# Fitting a minibinder to a sulfur carrier protein

The surface this binder covers is a patch of hydrophobic strand residues, bordered by loops and a flexible-looking tail. It belongs to the molybdopterin synthase sulfur carrier subunit of an Alphaproteobacteria bacterium.

Target sequence: MSGSITLTVNLFGAFRGHENGKPLTLSLPHGATLVQARSALKAALNDHPLIDDSALADETQILPEDAVFERDTQLAILPPVCGG

Starting binder, 93 residues: QNQKEKLIDLLQAIFFLFKKEQREFIREKIEKGDFASLNSESLKEFIKDLFTESRRRFAPEEGSEKAEEAKEDAEFIDVAKYMIKIILKRFNQ

Here is the predicted structure of the unmutated complex.
């Protein structure tokens, strides 16, 4: 219980090609940072080149770079479209 | 606070949808835009028009890239719908 949380990451744009757009589930420590979440996403998406330029968002905002995750959370990863 | 300035600030979030060389053009269009009424449909059309005009201004010939453009359009619409929802929620707060 105190050890981990689950992030469910819905895939948008170019990421929908991964496994027919099936959402990713990431198991991370309670209090994981955005940096840790992005690293887990790179592992799950085979170091997809757009990950570092992509935004992570919840239902209400694009998450700030200092975001931390303290509970199971639904997220979206939003890639740039034009190779930005 | 001026509502147009609030909207311009929120629309900065869409810059990542565009290439870096397109962003000055997008900023100019946002700052000069006439947003007579803002709702989901009008914002969708505004952002779609920005994407279409940016592609025309900075894109090569159409012929050999039709399939790639269709894929980019679908990906743009997919991401833009999400962004529009967030922008409207924050604007109405």
């Amino acid at each position: 219980m105190s050890g981990s949380i689950t992030l469910t990451v819905n895939l948008f744009g170019a990421f929908r090609g991964h496994e027919n757009g099936k959402p990713l589930t990431l198991s991370l420590p309670h209090g994981a940072t955005l940096v840790q979440a992005r690293s887990a996403l790179k592992a799950a998406l085979n170091d997809h080149p757009l990950i570092d330029d992509s935004a992570l968002a919840d239902e209400t905002q694009i998450l700030p770079e200092d975001a931390v995750f303290e509970r199971d959370t639904q997220l979206a990863i939003l890639p740039p479209v034009c190779g930005g | 606070q001026n509502q147009k300035e609030k909207l311009i600030d929120l629309l900065q979030a869409i810059f990542f949808l565009f290439k870096k060389e397109q962003r000055e053009f997008i900023r100019e269009k946002i700052e000069k835009g006439d947003f007579a009424s803002l709702n989901s449909e009008s914002l969708k059309e505004f952002i779609k028009d920005l994407f279409t005009e940016s592609r025309r201004r900075f894109a090569p010939e159409e012929g050999s890239e039709k399939a790639e453009e269709a894929k980019e359009d679908a990906e743009f619409i997919d991401v833009a719908k999400y962004m529009i929802k967030i922008i409207l929620k924050r604007f109405n707060q």

The structures and every change in binding described here are computed, and none is confirmed by measurement. Each candidate adds a few swaps to the template, the best design so far, and is compared with it. All swaps are in the binder.

## Helix 4 and its flanks

The first candidate is p.Phe16Tyr + p.Lys89His + p.Arg90Pro. Binder Phe16 rests on target Ala55 and Ile62, Lys89 hydrogen-bonds to the backbone of target Glu59, and Arg90 grazes target Thr60 and Gln61. If these swaps are applied, predicted binding goes down. The model finds no reliable placement for the binder. Proline may disrupt the end of helix 4, and histidine lacks lysine's reach.

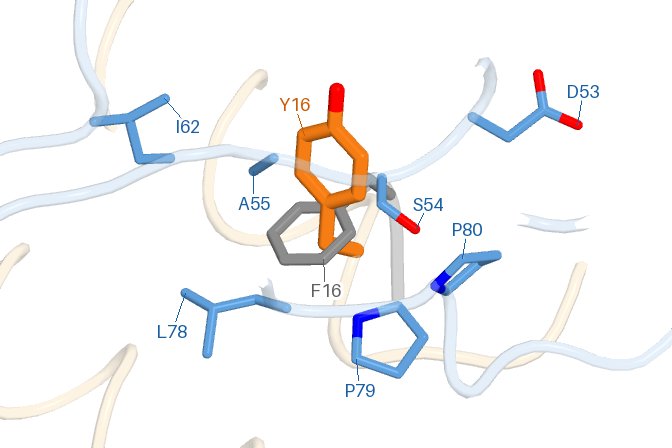
Position of p.Phe16Tyr near target Ala55 and Ile62, with the old side chain gray, the new one orange and target residues blue. Throughout, dashed lines are the polar contacts of just the one model drawn; the text follows the consensus of the predictions, so the two can differ.

Next comes p.Glu72Asp + p.Tyr82Gln. Binder Glu72 has no lasting contact, while Tyr82 lies against target Phe12, Ala76 and Leu78 and hydrogen-bonds to the Asp58 backbone. Following these swaps, the binder is predicted to bind much more weakly. Its position becomes uncertain, plausibly because glutamine cannot cover that hydrophobic patch as a ring does.

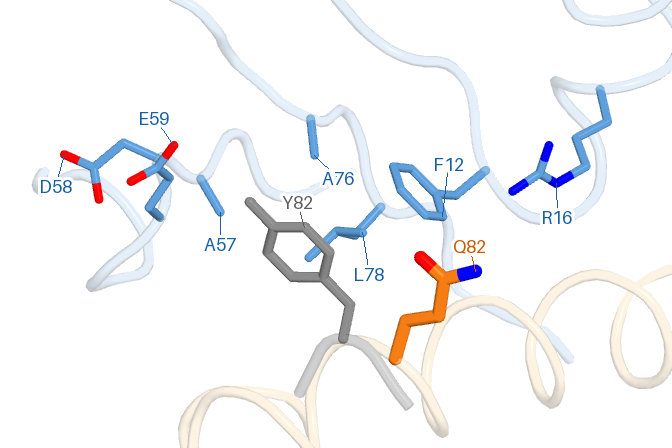
The p.Tyr82Gln swap, overlaid on the template's pose, near target Phe12, Asp58 and Leu78.

In p.Arg23His + p.Ile86Asn, binder Arg23 starts without a steady partner, and Ile86 leans on target Thr60 and Gln61. My guess from the modelling is that the pair weakens binding. No dependable complex emerges. Asparagine is polar and a poor helix former, so it may be an awkward substitute for isoleucine.

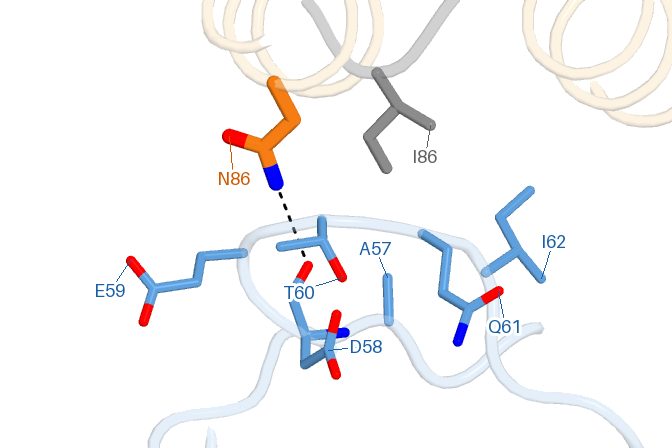
The p.Ile86Asn swap beside target Thr60, Gln61 and Ile62.

The candidate p.Glu31Leu + p.Ala80Thr changes two binder residues that make no regular contact with the target. Taken together, the swaps appear to favor predicted binding, and this becomes the template. Thr80 brushes target Val81, while Leu31 stays out of the interface. Elsewhere, binder Ala13 gains contact with target Ile62, and Arg90 settles against target Thr60 and Gln61. The benefit may be indirect, through a subtle reseating of the helices.

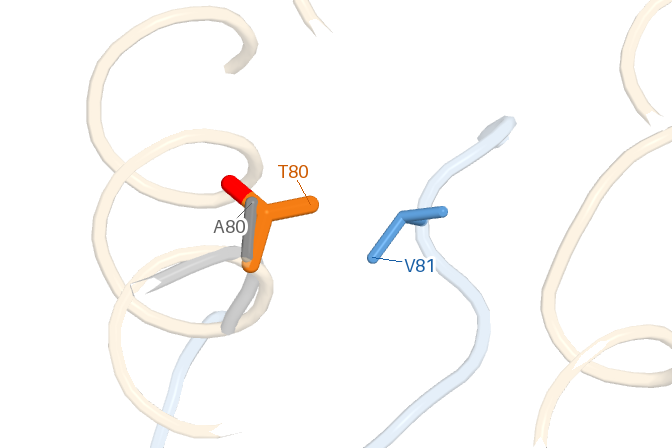
The p.Ala80Thr swap next to target Val81.

With p.Ile14Thr + p.Phe18Leu + p.Arg90Ala, three contacts are involved: binder Ile14 on target Ile62, Phe18 on target Val81, and Arg90 on target Thr60 and Gln61. If the set is applied, modelled binding drops. Thr14 still reaches Ile62, but Leu18 only skims target Val81 and Cys82, and Ala90 loses touch. Each replacement is smaller, so less surface is probably buried.

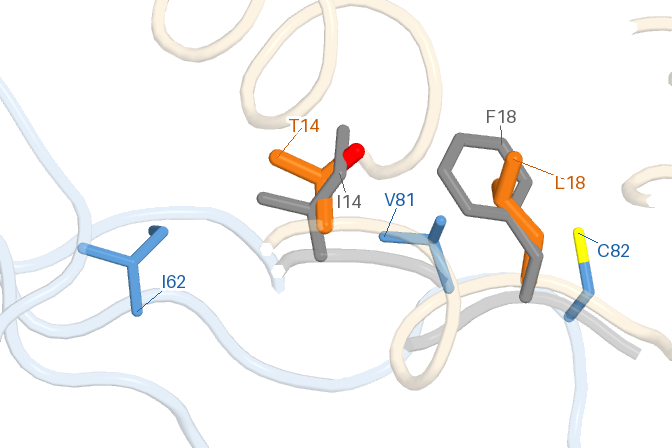
The swaps p.Phe18Leu and p.Ile14Thr, with target Ile62, Val81 and Cys82.

## The Phe12 patch and the charges around it

Now consider p.Phe16Trp + p.Asp78Trp + p.Tyr82Met. Binder Phe16 sits on target Ser54 and Ala55, and Tyr82 covers the target's Phe12 patch. Binder Asp78 touches target Phe12, hydrogen-bonds to the Gly13 backbone and forms a salt bridge with Arg16. Following these swaps, expected binding is far weaker, with no trustworthy binding arrangement. Tryptophan cannot replace aspartate's charge, and methionine offers neither tyrosine's ring nor its hydroxyl.

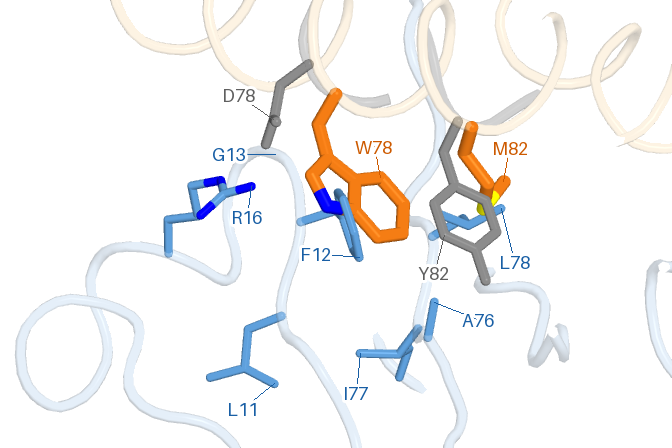
The swaps p.Tyr82Met and p.Asp78Trp, overlaid on the template's pose, near target Phe12, Gly13 and Arg16.

The pair p.Tyr82Phe + p.Ile86Leu alters the binder ring that bonds to target Asp58 and its neighbor on target Thr60 and Gln61. My guess, going by the prediction, is that it greatly weakens binding. Leu86 keeps isoleucine's contacts. Phe82 stays on the hydrophobic patch and adds target Ala57, but the hydrogen bond is gone, and binder Leu17 leaves target Pro80. The missing hydroxyl is a likely cause, since it supplies a partner for a backbone group at the interface.

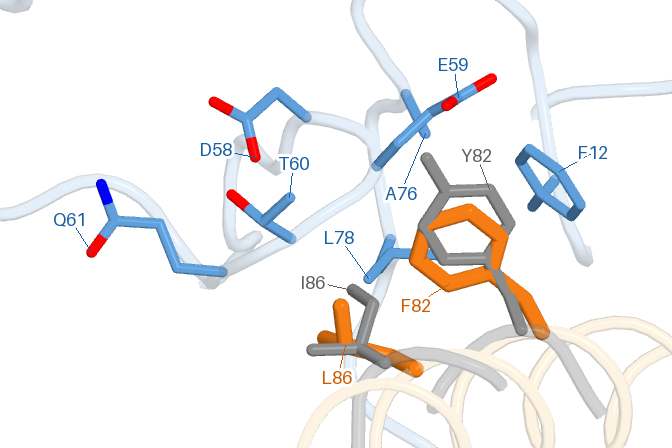
The swaps p.Tyr82Phe and p.Ile86Leu, with target Phe12, Asp58, Thr60 and Gln61.

In p.Lys19Glu + p.Lys89Glu, binder Lys19 starts against target Cys82, and Lys89 forms a salt bridge with target Glu59 in this template. Taken as a pair, these charge reversals appear to strongly disfavor computed binding. The binder has no clear resting place. Glu89 would face an acidic target loop, making repulsion a reasonable suspect.

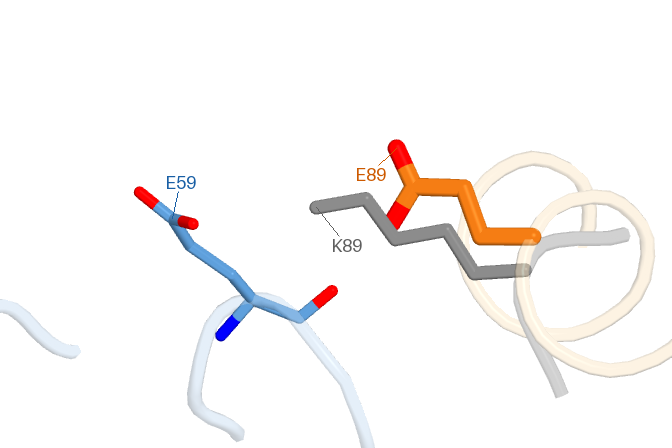
The p.Lys89Glu swap, overlaid on the template's pose, with target Glu59.

For p.Phe18Gln + p.Thr80Leu + p.Tyr82Phe, binder Phe18 presses on target Val81, Thr80 grazes the same valine, and Tyr82 bonds to the target's Asp58 backbone. If all three are applied, predicted binding falls steeply. Gln18 just brushes target Asp53, Leu80 makes no lasting contact, and Phe82 again lacks the hydrogen bond. Binder Phe15 picks up target Val81, but Leu17 loses its backbone hydrogen bond to that residue. Binder Lys19 and Arg90 also let go of target Cys82 and Thr60, respectively, suggesting that both edges loosen.

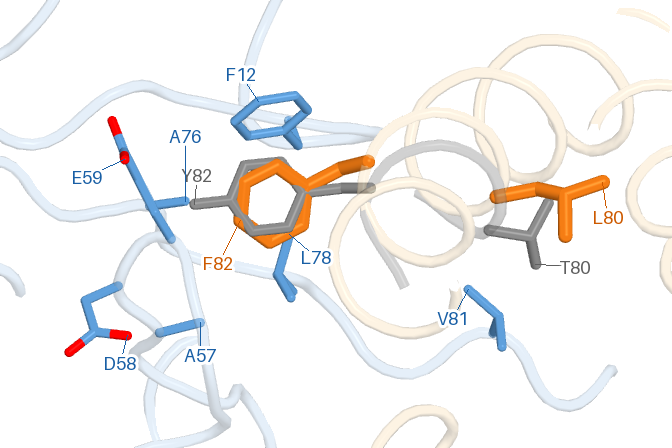
The swaps p.Tyr82Phe and p.Thr80Leu, with target Phe12, Asp58 and Val81.

## The target's tail and the Thr60 loop

The next set is p.Phe18His + p.Lys19Arg + p.Glu75Asp. Binder Phe18 and Lys19 meet target Val81 and Cys82, and Glu75 lies across target Gly13 and Ala14. Following these swaps, the modelled binder shifts and binds much more weakly. His18 only skims target Gly84, Arg19 disengages, and the shorter Asp75 reaches just Gly13. Although binder Met83 gains target Leu78, Ala13 loses target Ile62, and Leu17 loses target Pro80 and Val81. Chemically similar replacements may still be the wrong shape to hold the tail.

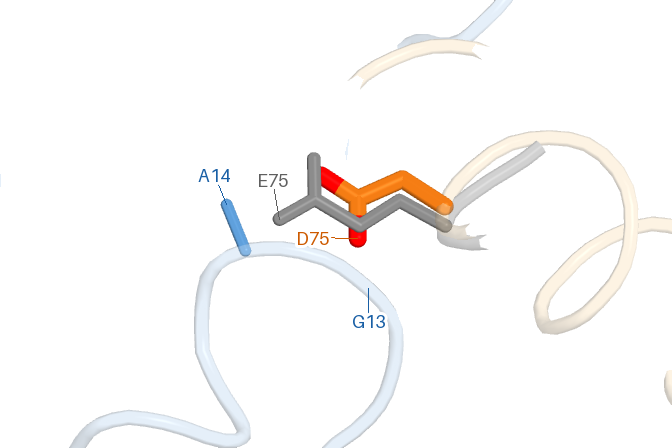
The p.Glu75Asp swap beside target Gly13 and Ala14.

In p.Gln22Met + p.Met83Trp, both original binder residues make only glancing contact, Gln22 with target Cys82 and Met83 with target Val81. My guess from the computation is that the pair weakens binding severely. The model cannot place the binder with confidence. A rigid, bulky tryptophan may not fit where a flexible methionine does.

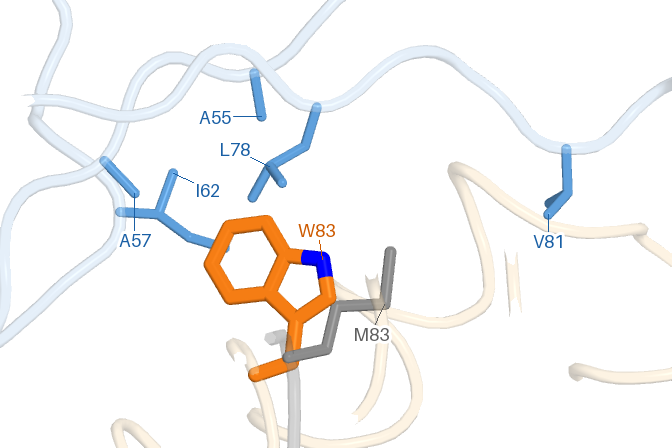
The p.Met83Trp swap near target Ile62, Leu78 and Val81.

The candidate p.Ser64Lys + p.Ile86Leu pairs a binder loop serine that has no steady target contact with the isoleucine on target Thr60 and Gln61. Taken together, the swaps appear to favor predicted binding, and both join the template. Lys64 stays clear of the target, while Leu86 now also reaches target Ile62. Leucine's different branching may suit the site, though Lys64 could contribute indirectly. This also makes Phe82 the likelier culprit in the earlier Leu86 candidate.

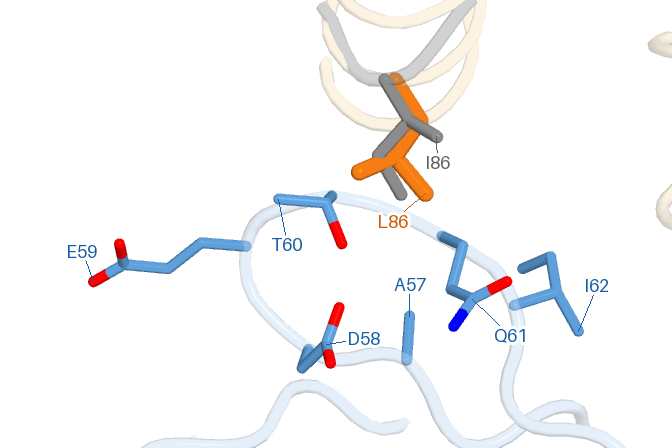
The p.Ile86Leu swap with target Thr60, Gln61 and Ile62.

Next is p.Ala13Ser + p.Tyr82Phe + p.Arg90Glu. Binder Ala13 touches target Ile62, Tyr82 holds the target's Asp58 backbone, and Arg90 lies along target Thr60 and Gln61, hydrogen-bonding to the latter. If these swaps are applied, expected binding declines. Ser13 keeps its contact and Phe82 keeps the hydrophobic patch, but Glu90 disengages. The lost hydrogen bonds at 82 and 90 could explain the result.

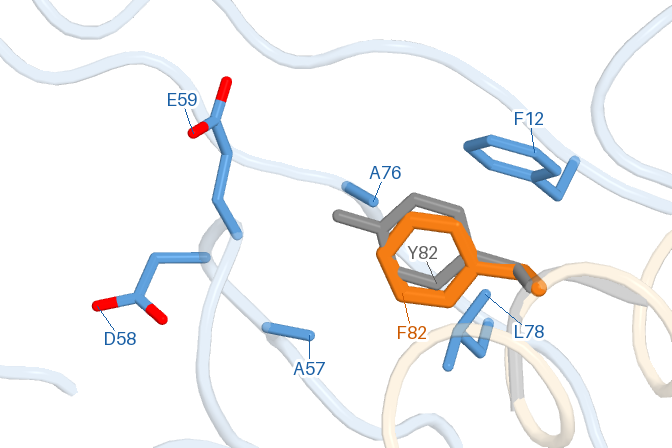
The p.Tyr82Phe swap among target Phe12, Ala57, Asp58 and Leu78.

## Helix 1 and the Gly13 edge

In p.Ala13Leu + p.Lys19Ser + p.Glu75Lys, binder Ala13 starts on target Ile62, Lys19 on target Cys82, and Glu75 on target Gly13 and Ala14. Following the swaps, the binder is predicted to bind far more weakly, without a well-defined position. Leucine may crowd Ile62, and Lys75 would bring positive charge toward target Arg16.

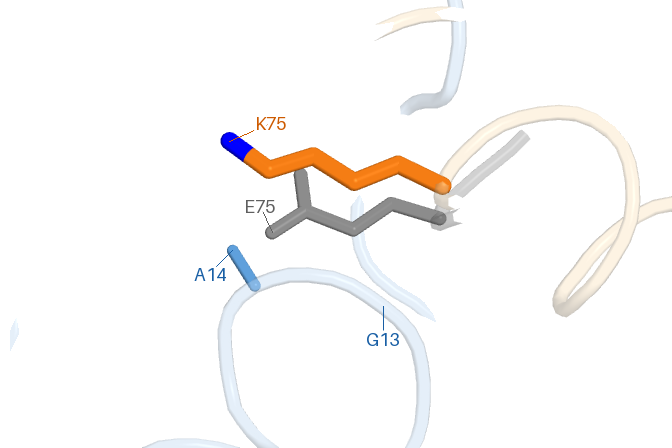
The p.Glu75Lys swap beside target Gly13 and Ala14.

The set p.Phe18Leu + p.Glu75Asn + p.Tyr82Gln replaces the binder residues covering target Val81, Gly13 and Ala14, and the Phe12 patch. My guess, based on the model, is that it sharply weakens binding. No convincing complex forms. Both aromatic rings disappear, which probably leaves hydrophobic target surface poorly covered.

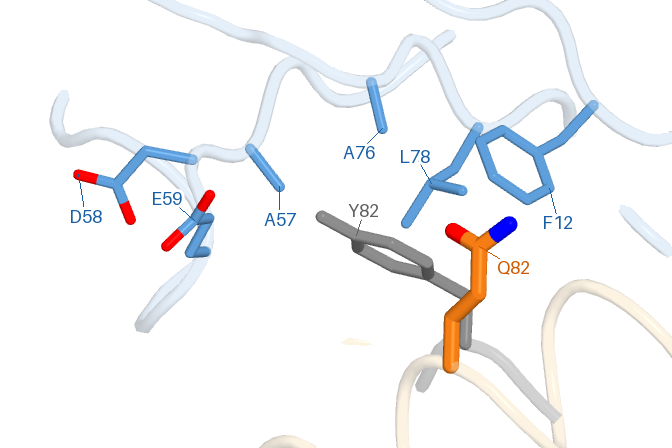
The p.Tyr82Gln swap, overlaid on the template's pose, with target Phe12, Ala76 and Leu78.

For p.Phe16Pro + p.Gln22Met + p.Lys29Gln, binder Phe16 rests on target Ser54 and Ala55, Gln22 brushes target Val81 and Cys82, and Lys29 has no regular partner. Taken as a group, the swaps appear to favor computed binding, and all three enter the template. Met22 now nestles against Cys82, a good match for a nonpolar, sulfur-containing side chain. Neither Pro16 nor Gln29 holds a target contact, so the ring at 16 seems dispensable here. Met22 may supply the gain, which would point to Trp83 as the problem in their earlier pairing.

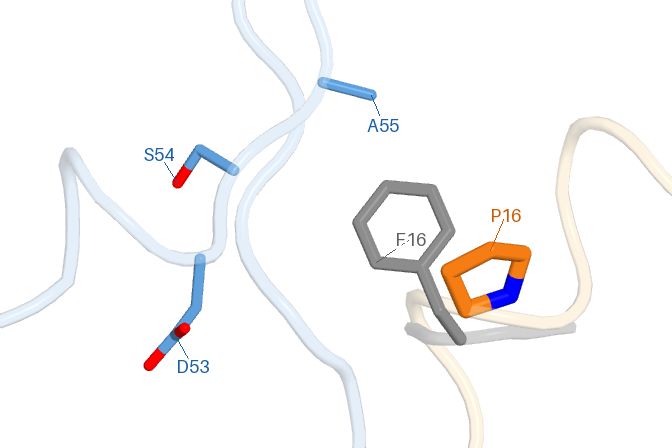
The p.Phe16Pro swap near target Asp53, Ser54 and Ala55.

## The length of helix 4

The candidate p.Glu75Lys + p.Tyr82His + p.Lys89Gln changes the binder's contact with target Gly13 and Ala14, its ring on the Phe12 patch, and its hydrogen bonds to the Asp58 and Glu59 backbones. If it is applied, predicted binding goes down heavily. The binder's placement is unresolved. Histidine is shorter and more polar than tyrosine, and may struggle both to cover the patch and to reach Asp58.

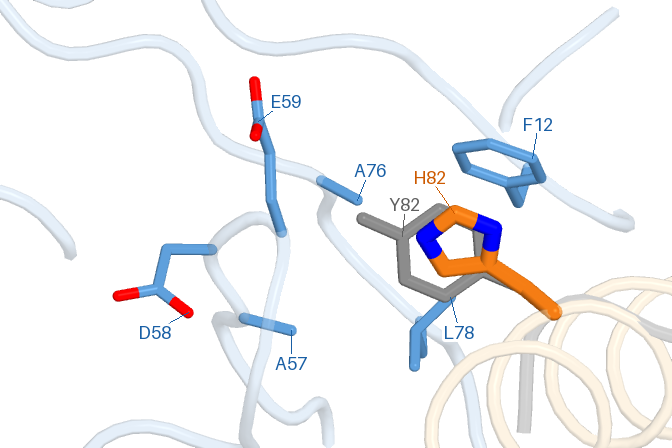
The p.Tyr82His swap, overlaid on the template's pose, near target Phe12, Asp58 and Leu78.

In p.Glu75Tyr + p.Asp78Trp, both original binder acids meet target Gly13, with Glu75 also touching target Ala14 and Asp78 pairing with target Arg16. Following these swaps, modelled binding is much weaker, and no reliable arrangement appears. The large rings probably fit this edge poorly, and they leave Arg16 without its salt bridge.

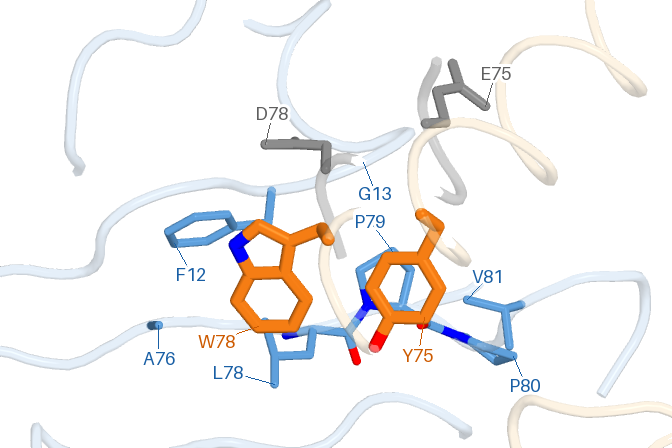
The swaps p.Glu75Tyr and p.Asp78Trp, overlaid on the template's pose, near target Phe12 and Gly13.

The pair p.Glu45Lys + p.Leu88Val changes residues in binder helices 3 and 4 that have no steady target contact. My guess from the prediction is that it leaves binding about unchanged, so the template stays. Neither new residue engages the target. Binder Arg90 gains target Thr60 while Leu86 loses target Ile62, small adjustments that may offset each other.

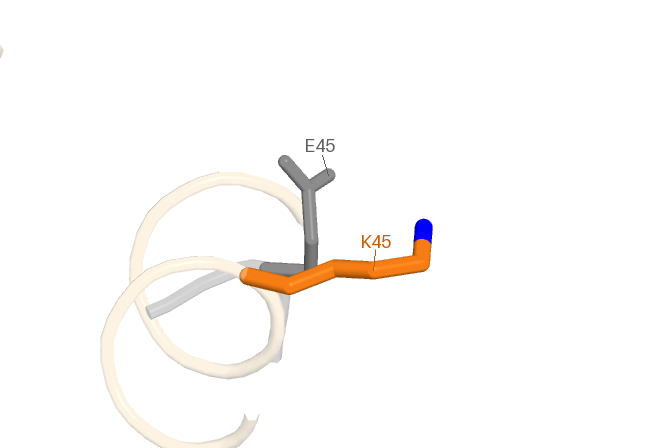
The p.Glu45Lys swap, with no target residue close enough to draw.

## What this target wants

The best design carries p.Phe16Pro + p.Gln22Met + p.Lys29Gln + p.Glu31Leu + p.Ser64Lys + p.Ala80Thr + p.Ile86Leu. It is predicted to bind far better than the start, with a confidently modelled interface.

Final sequence: QNQKEKLIDLLQAIFPLFKKEMREFIREQILKGDFASLNSESLKEFIKDLFTESRRRFAPEEGKEKAEEAKEDAEFIDVTKYMIKLILKRFNQ

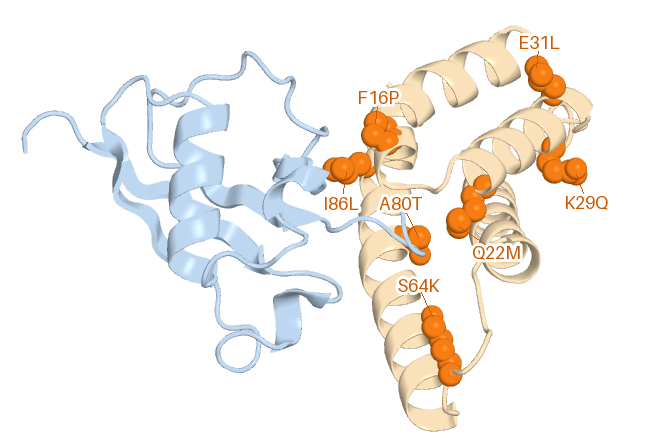
The final complex, with the target pale blue, the binder pale orange and side chains that differ from the start as orange spheres.

Every candidate combines swaps, so individual preferences are inferences. The predictions most consistently favor tyrosine at binder position 82, with a ring for target Phe12, Ala76 and Leu78 and a hydroxyl for the Asp58 backbone. Binder Val79, never varied, helps cover the same patch.

At one end of that stretch of helix 4, they favor the binder acids Glu75 and Asp78, by target Gly13 and Arg16. At the other, they favor binder Leu86 against target Thr60 to Ile62, with the long, basic Lys89 and Arg90 along the same loop.

The target's tail appears to want nonpolar company: binder Phe18 and Phe76 on Val81, Met22 on Cys82, and Leu17 pairing with the Val81 backbone. Binder Ala13 and Ile14 cover target Ile62.

The predictions argue against replacing binder Tyr82, even with phenylalanine, or trading Phe18 for something smaller or more polar. They also disfavor candidates with large rings at binder positions 75, 78 or 83, or reversed charges at 75, 89 or 90.